Mutating a minibinder against an SH3 domain-containing protein from Microbacteriaceae

Target sequence: MRRATLTHTYQSPTGSPLQLRRGDTVHVGSADHPRPGFEFVLTADGHGWVPTRHLTNDRPAAVIRFAYDTTELDATIGDRITVIVDDPHVGQSWCRTPDGREGWLPRDILG

Starting binder sequence: MDIVERAEELRREFRRFVDRLEEDDDDEDRRDAERVLDQVEDFAEFVRDIEDERDLGDAVYWLEIIWEMMRDMDVDDILDEIKEFIEDIRSL

Here is the predicted structure of the unmutated complex.
Amino acid sequence: MRRATLTHTYQSPTGSPLQLRRGDTVHVGSADHPRPGFEFVLTADGHGWVPTRHLTNDRPAAVIRFAYDTTELDATIGDRITVIVDDPHVGQSWCRTPDGREGWLPRDILG
Amino acid sequence: MDIVERAEELRREFRRFVDRLEEDDDDEDRRDAERVLDQVEDFAEFVRDIEDERDLGDAVYWLEIIWEMMRDMDVDDILDEIKEFIEDIRSL
């Protein structure tokens, strides 16, 4: 496992994260600030940002092609973080905090 | 090449690694390995449904993620097999 120190503070979106499974149907919606490489999706359980590759091409209803957890961490500049999975395709890494929380952080703030 | 059989072999090999960790010293390492095993099993299921070139490209993407998840584990032989699998898919 690799350790990194955050170079910036990051505030994740509020809301209920989604644990999406292959075959789930989602609604692709709009968000105030687009995130390149991602689609904003909604279900009865909440909403989140899903990589475009994880979705079929159908709109506004799409189907999940690969399981995806939309959980994002909140983090403060200087925090020590364990990097578990690095995904350069969408610019994010799945990380673990010292107190055991897990979620995505942008790759560009991991020093 | 039989992509389905290669994915099943990857699943079996990694399952054996996870099983060797059963009495391990670190619950975090076992939890991480079990998470990766879930991904490998989902990948093997995805491979059964491959129909076209887009699906093959997605298989490569998923294998790259799985490789990243395993890279710091003691599984160098499996890592080499994943790299070969990726190369073989790209050659189709």

The site on the target combined a basic region (R22, R53, R65) around the aromatic F66, a strand running from I84 to D87 with H89 just beyond it, and the charged residues R96 and E102. The 92-residue binder met it mainly with helices 2 and 3. From helix 2, binder E28, D32 and D49 formed salt bridges to target arginines, while F46 lay against target R22 and F66. From helix 3, binder D55 and D58 paired with target R65, and Y61, W62, I65 and M69 supplied packing.

All structures and binding outcomes here were computational estimates, and none was measured. Each candidate carried binder mutations made on the parent sequence, meaning the best design up to that point, and was compared with it.

Candidate 1. With E68S in place, predicted binding was stronger than for the parent sequence. Binder E68, in helix 3, had only grazed target I84 and D86, whereas serine hydrogen-bonded to the D86 backbone. A short, neutral hydroxyl probably suited this acidic strand better than a long carboxylate. Binder Y61 also gained a hydrogen bond to target H54. E68S was carried forward.

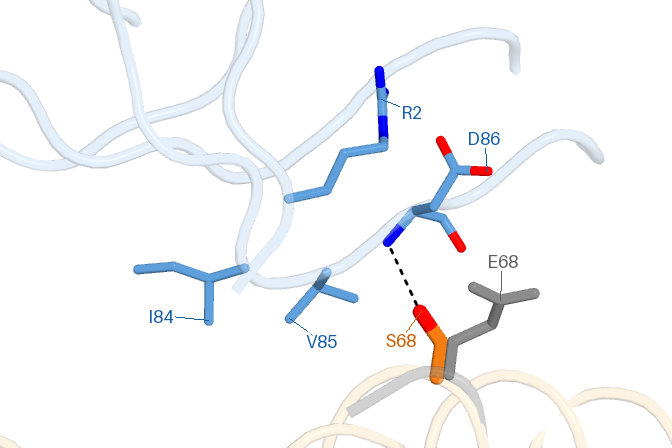
E68S beside target I84, V85 and D86, with the old side chain in gray, the new one in orange and target residues in blue. Throughout, dashed lines are the polar contacts of just the one model drawn; only those that persist from model to model count as bonds in the text.

Candidate 2. Introducing F46Y and Y61H lowered predicted binding sharply. Binder F46, in helix 2, had lightly touched target R22 and R65. Binder Y61, in helix 3, had rested against target R53, D87 and H89 and hydrogen-bonded to H54 and D87. The double mutant could not be placed reliably on the target, so the loss could not be traced to a contact or to either mutation. Both were discarded.

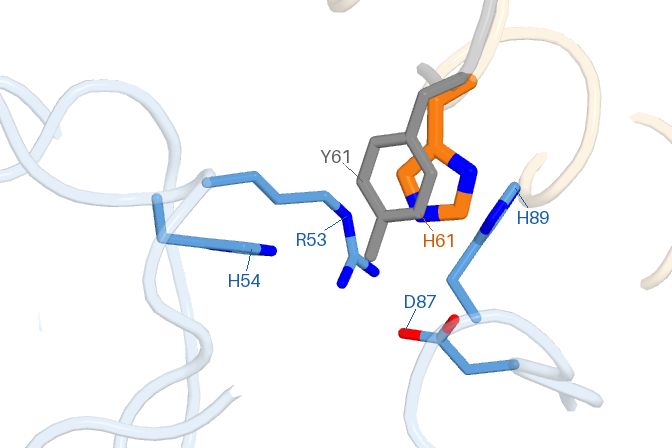
Y61H with target R53, H54, D87 and H89.

Candidate 3. R71E yielded a binder predicted to be equivalent to the parent sequence. The arginine, at the end of helix 3, had sat near the similarly charged target R2. Glutamate removed that pairing but found no lasting partner, and binder W62 picked up contact with target R65. The repulsion had apparently cost little, and R71 was retained.

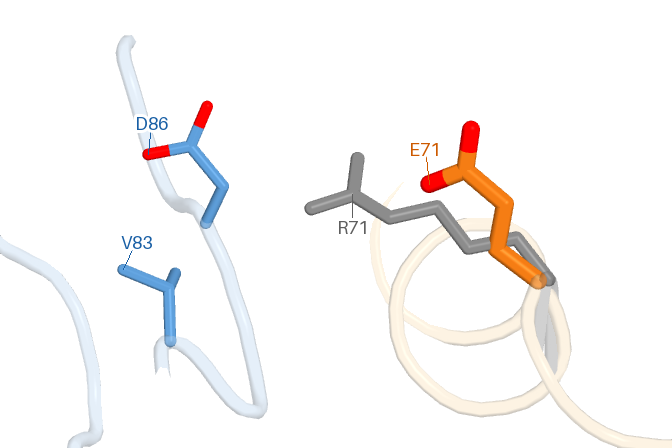
R71E near target V83 and D86.

Candidate 4. The summary for Y61Q was a neutral change in predicted binding. Glutamine kept only the packing against target H89, and binder D58 lost its salt bridge to target R53. Meanwhile, binder D42 and R54 gained hydrogen bonds to the backbone of target A67 and L55, respectively. These shifts may have offset one another, and the aromatic ring appeared dispensable. The parent sequence was unchanged.

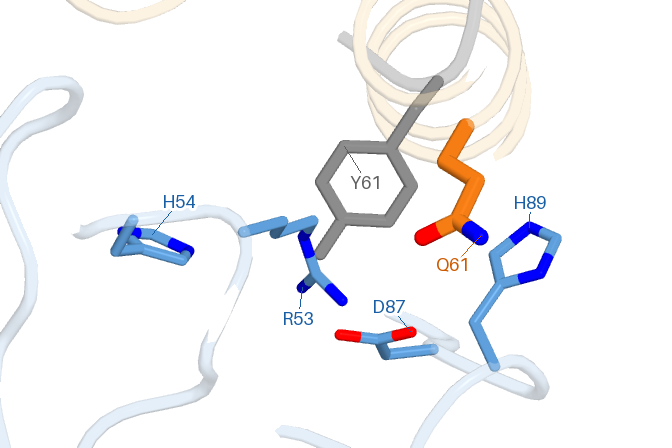
Y61Q among target R53, H54, D87 and H89.

Candidate 5. After Y61T and I65F, the binder was predicted to bind far more loosely. The pair replaced the well-connected tyrosine and, one helical turn along, the isoleucine lying against target D87. No dependable model of the complex emerged. Threonine might have been too short or phenylalanine too bulky, but their effects could not be separated. Neither was kept.

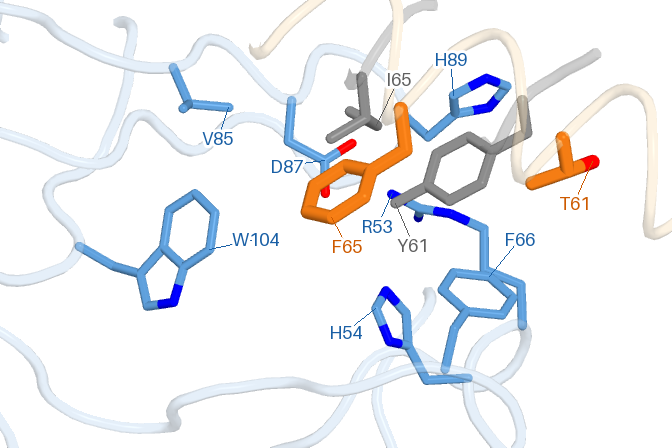
Y61T and I65F with target R53, F66, V85, D87, H89 and nearby residues.

Candidate 6. With Q39R in place, computed binding was about the same as for the parent sequence. In helix 2, glutamine had brushed target A67, and arginine lay more fully against it. The new charge found no salt bridge, which might explain why the closer contact brought no gain. Q39 stayed.

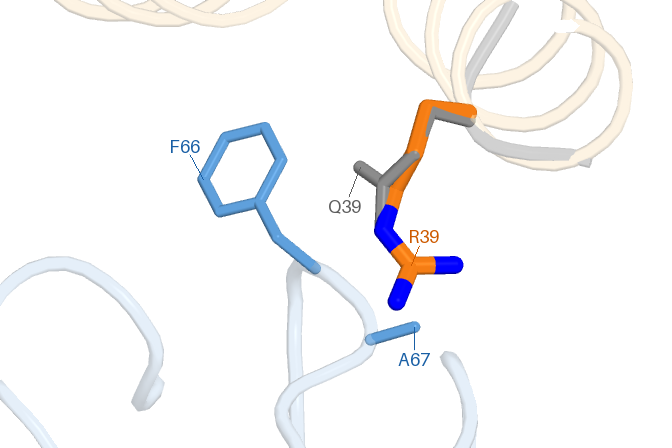
Q39R next to target F66 and A67.

Candidate 7. Introducing I65V lowered predicted binding. Binder I65 had packed against target D87, while valine, one carbon smaller, only skimmed V85 and D87. The extra reach of isoleucine seemed useful in this setting, and the mutation was dropped.

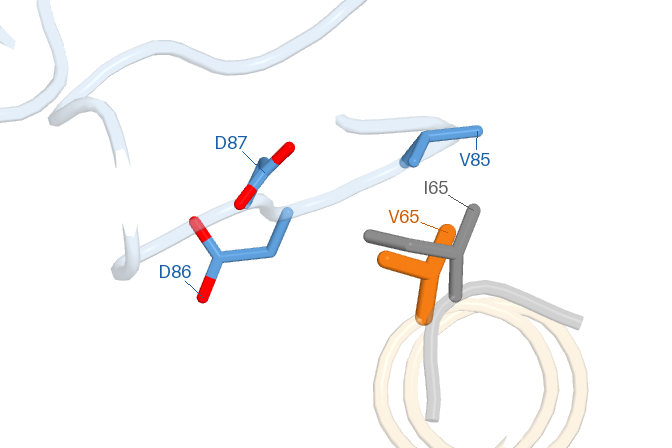
I65V facing target V85, D86 and D87.

Candidate 8. R54K yielded a binder that matched the parent sequence in the predictions. Binder R54, early in helix 3, had made only marginal contact with target N57. Lysine sat near target R65, a pairing of positive charges that carried no evident penalty. The arginine was retained.

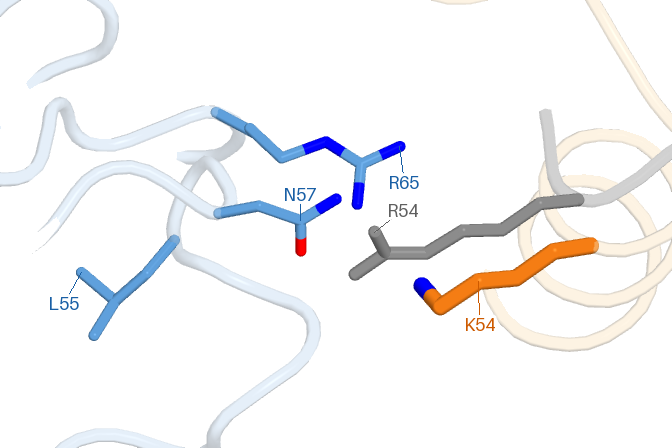
R54K with target L55, N57 and R65.

Candidate 9. For E45D, the predicted result was a neutral change. Both acids at this helix 2 position made only glancing contact with target R22, so shortening the side chain probably gave up little. The parent sequence was kept.

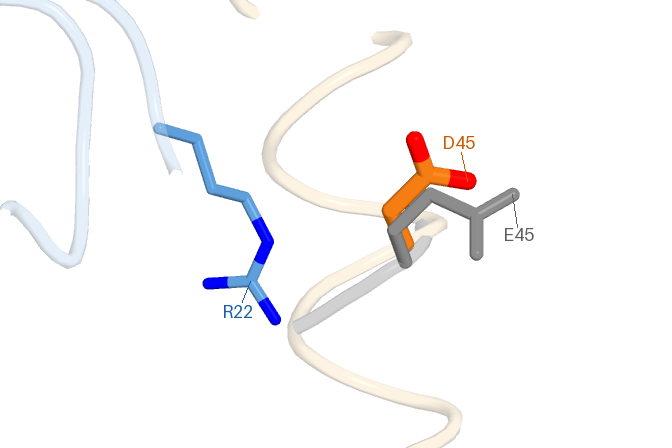
E45D beside target R22.

Candidate 10. After F46Y, the binder was expected to bind more loosely. Phenylalanine had lightly touched target R22 and R65, whereas tyrosine packed against R22 and F66 and hydrogen-bonded to R65. These added contacts did not explain the decline. The mutation was rejected, and the result suggested that it had contributed to the loss in candidate 2.

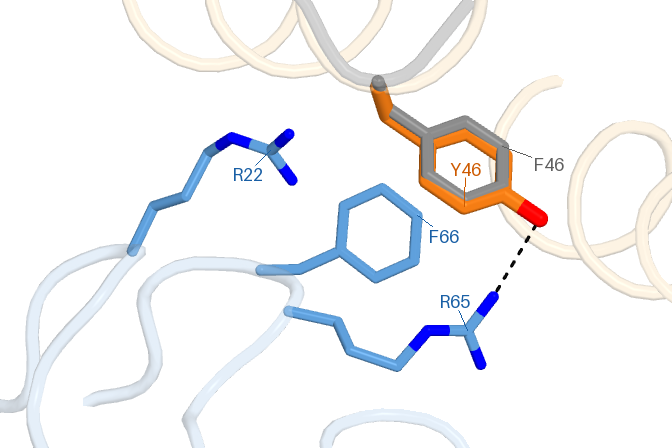
F46Y among target R22, R65 and F66.

Candidate 11. With S68M in place, predicted binding was weaker than for the parent sequence. Methionine lacked the hydroxyl that had bonded to the backbone of target D86, and the complex could not be modelled with confidence. Taken with the original glutamate, this suggested that long side chains fitted position 68 less well than a small polar one. S68 remained.

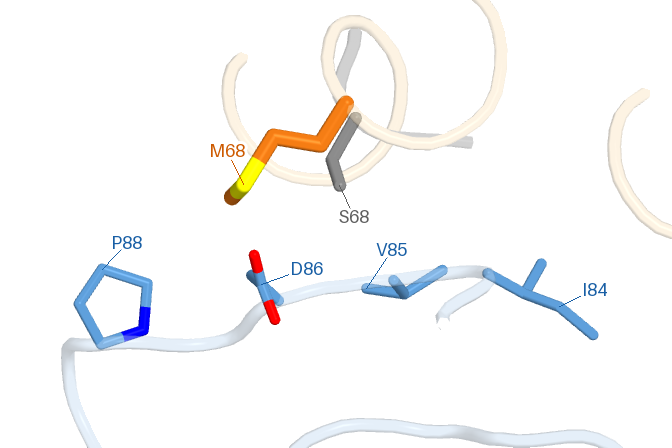
S68M alongside target I84, V85, D86 and P88.

Candidate 12. Introducing F43D greatly lowered predicted binding. Binder F43, in helix 2, had made no persistent contact with the target, yet the mutant had no reliable binding position. The effect was probably indirect: the ring may have supported the binder's own helical packing, which a charged aspartate would disrupt. F43 was preserved.

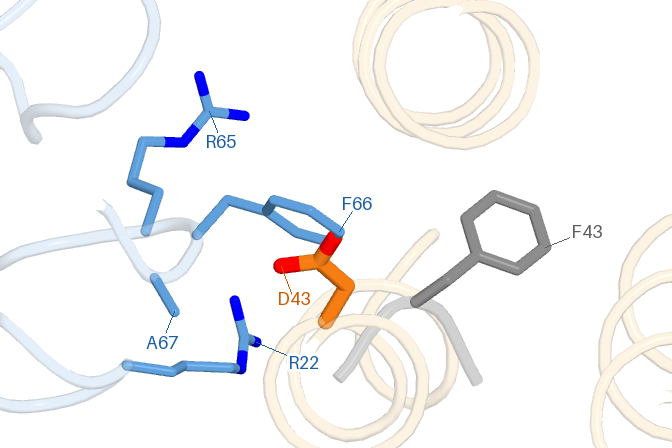
F43D, laid onto the earlier design's pose, with target R22, R65, F66 and A67.

Candidate 13. R71L yielded a binder computed to be on a par with the parent sequence. Leucine removed the positive charge near target R2 and made only faint contact with that residue. Basic, acidic and nonpolar side chains had now performed alike here, suggesting a tolerant position. The mutation was not adopted.

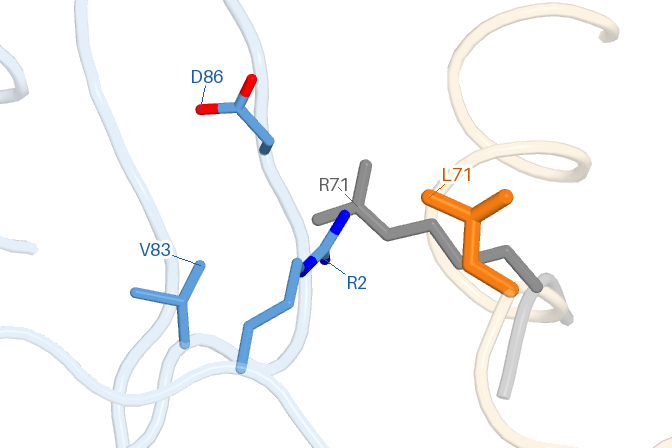
R71L near target R2, V83 and D86.

Candidate 14. The summary for E28D was no real change in predicted binding. Binder E28, in helix 2, had packed against target R96 and formed a salt bridge with it, while also lying near the acidic target E102. Aspartate scarcely reached R96, so that salt bridge seemed to contribute little overall. E28 was retained.

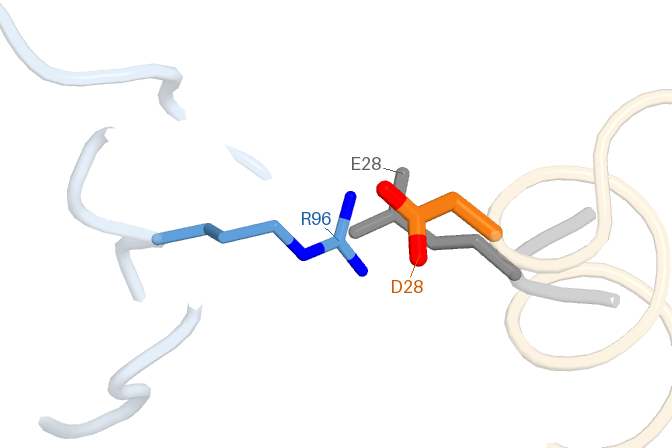
E28D with target R96.

Candidate 15. After W62Q, the binder was predicted to bind much more tightly. Both side chains at this helix 3 position lay against target F66, so the direct contact did not explain the gain. Elsewhere, binder Y61 reached F66 and gave up its hydrogen bond to target H54, while binder R54 gained packing with target R65 and a hydrogen bond to the target L55 backbone. Removing the bulky indole may have let the helix settle more favorably. W62Q joined E68S in the parent sequence.

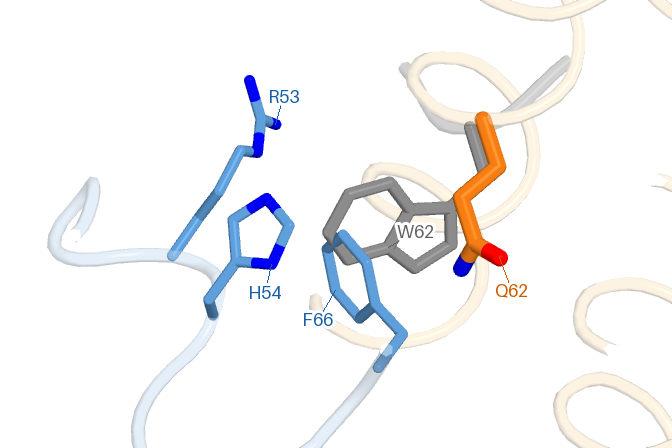
W62Q with target R53, H54 and F66.

Candidate 16. With I65V in place on this new parent sequence, modelled binding was weaker. Isoleucine had now been resting against both target V85 and D87, and valine kept just a slight contact with V85. As in candidate 7, lost packing was the likely cause, and the mutation was set aside.

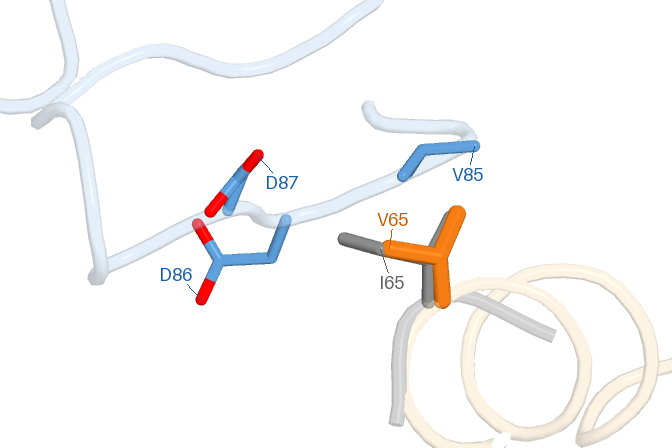
I65V opposite target V85, D86 and D87.

Candidate 17. Introducing E28N left predicted binding intact. Asparagine still lay against target R96 but could not form the salt bridge. Together with E28D, this implied that neither the length nor the charge of glutamate was essential. The parent sequence stood.

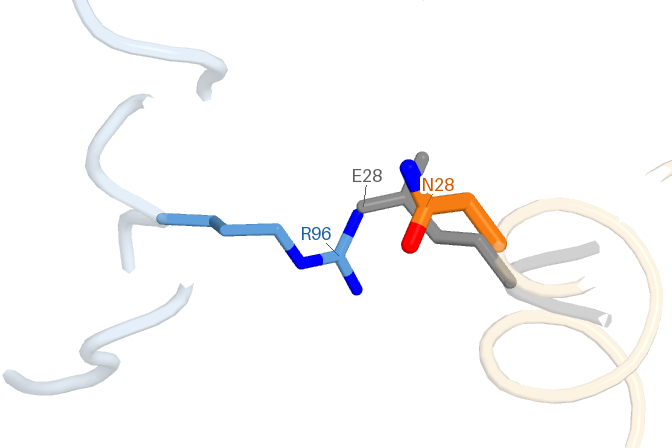
E28N beside target R96.

Candidate 18. Y61E and I65V, applied together, yielded a far tighter predicted binder. Glutamate gave up the tyrosine's contacts with target F66 and D87, kept its packing against R53 and H89, and added a salt bridge to R53. Valine touched target D87 but no longer V85. Binder D58 lost its own bridge to R53 and its contact with F66, while binder Q39 bonded to the target A67 backbone and D42 settled against target R22 and F66.

Because I65V alone had lowered predicted binding on the same parent sequence, the gain most likely depended on Y61E. The earlier neutral result for glutamine pointed to the negative charge as the useful feature. Y61E was never tested alone, so whether valine helped or was merely tolerated remained open. Both mutations were carried forward.

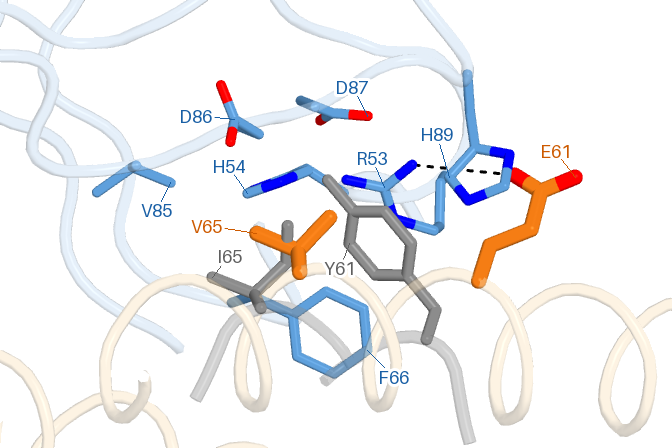
Y61E and I65V with target R53, F66, V85, D87, H89 and neighboring residues.

Candidate 19. For F17K with S91A, the predicted result was a neutral change. These binder positions, in helices 1 and 4, made no sustained contact with the target before or after mutation, consistent with the lack of effect. Neither mutation was kept.

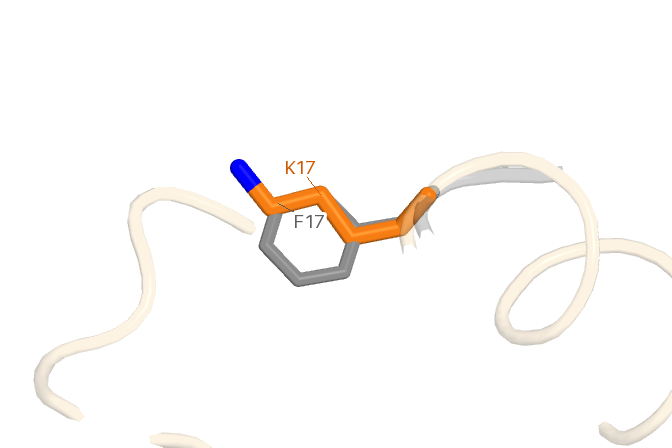
F17K, with no target residue close enough to be drawn.

The best design overall was candidate 18, which carried Y61E, W62Q, I65V and E68S and was predicted to bind far better than the starting binder.

Final binder sequence: MDIVERAEELRREFRRFVDRLEEDDDDEDRRDAERVLDQVEDFAEFVRDIEDERDLGDAVEQLEVIWSMMRDMDVDDILDEIKEFIEDIRSL

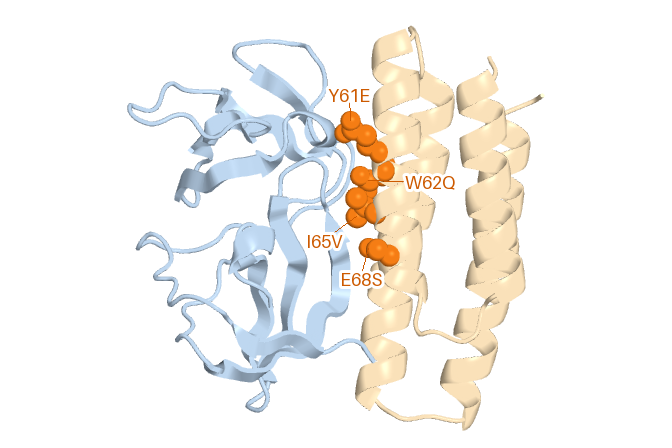
The whole final complex, with the target in pale blue, the binder in pale orange and the side chains that differ from the start as orange spheres.

In the confidently modelled final complex, acidic binder residues faced the target's basic region: D49 paired with R22, D55 and D58 with R65, and E61 with R53. Binder F46 and Q62 lay against target F66, with Q62 also hydrogen-bonding to R53. Along the target strand, binder V65, S68 and M69 met D87, D86 and V85, respectively.

The predictions favored changes in helix 3 above all: an acid at position 61 within reach of target R53, glutamine rather than tryptophan at 62, and a small hydrogen-bonding side chain at 68. Position 65 suited a branched aliphatic residue, with isoleucine preferred beside Y61 and valine successful only alongside E61. They also favored keeping phenylalanine at 43 and 46, while positions 28, 39, 45, 54 and 71 tolerated the substitutions tried. The changes they disfavored were long side chains at 68, a hydroxyl on the ring at 46, aspartate at 43, and the pairs F46Y with Y61H and Y61T with I65F.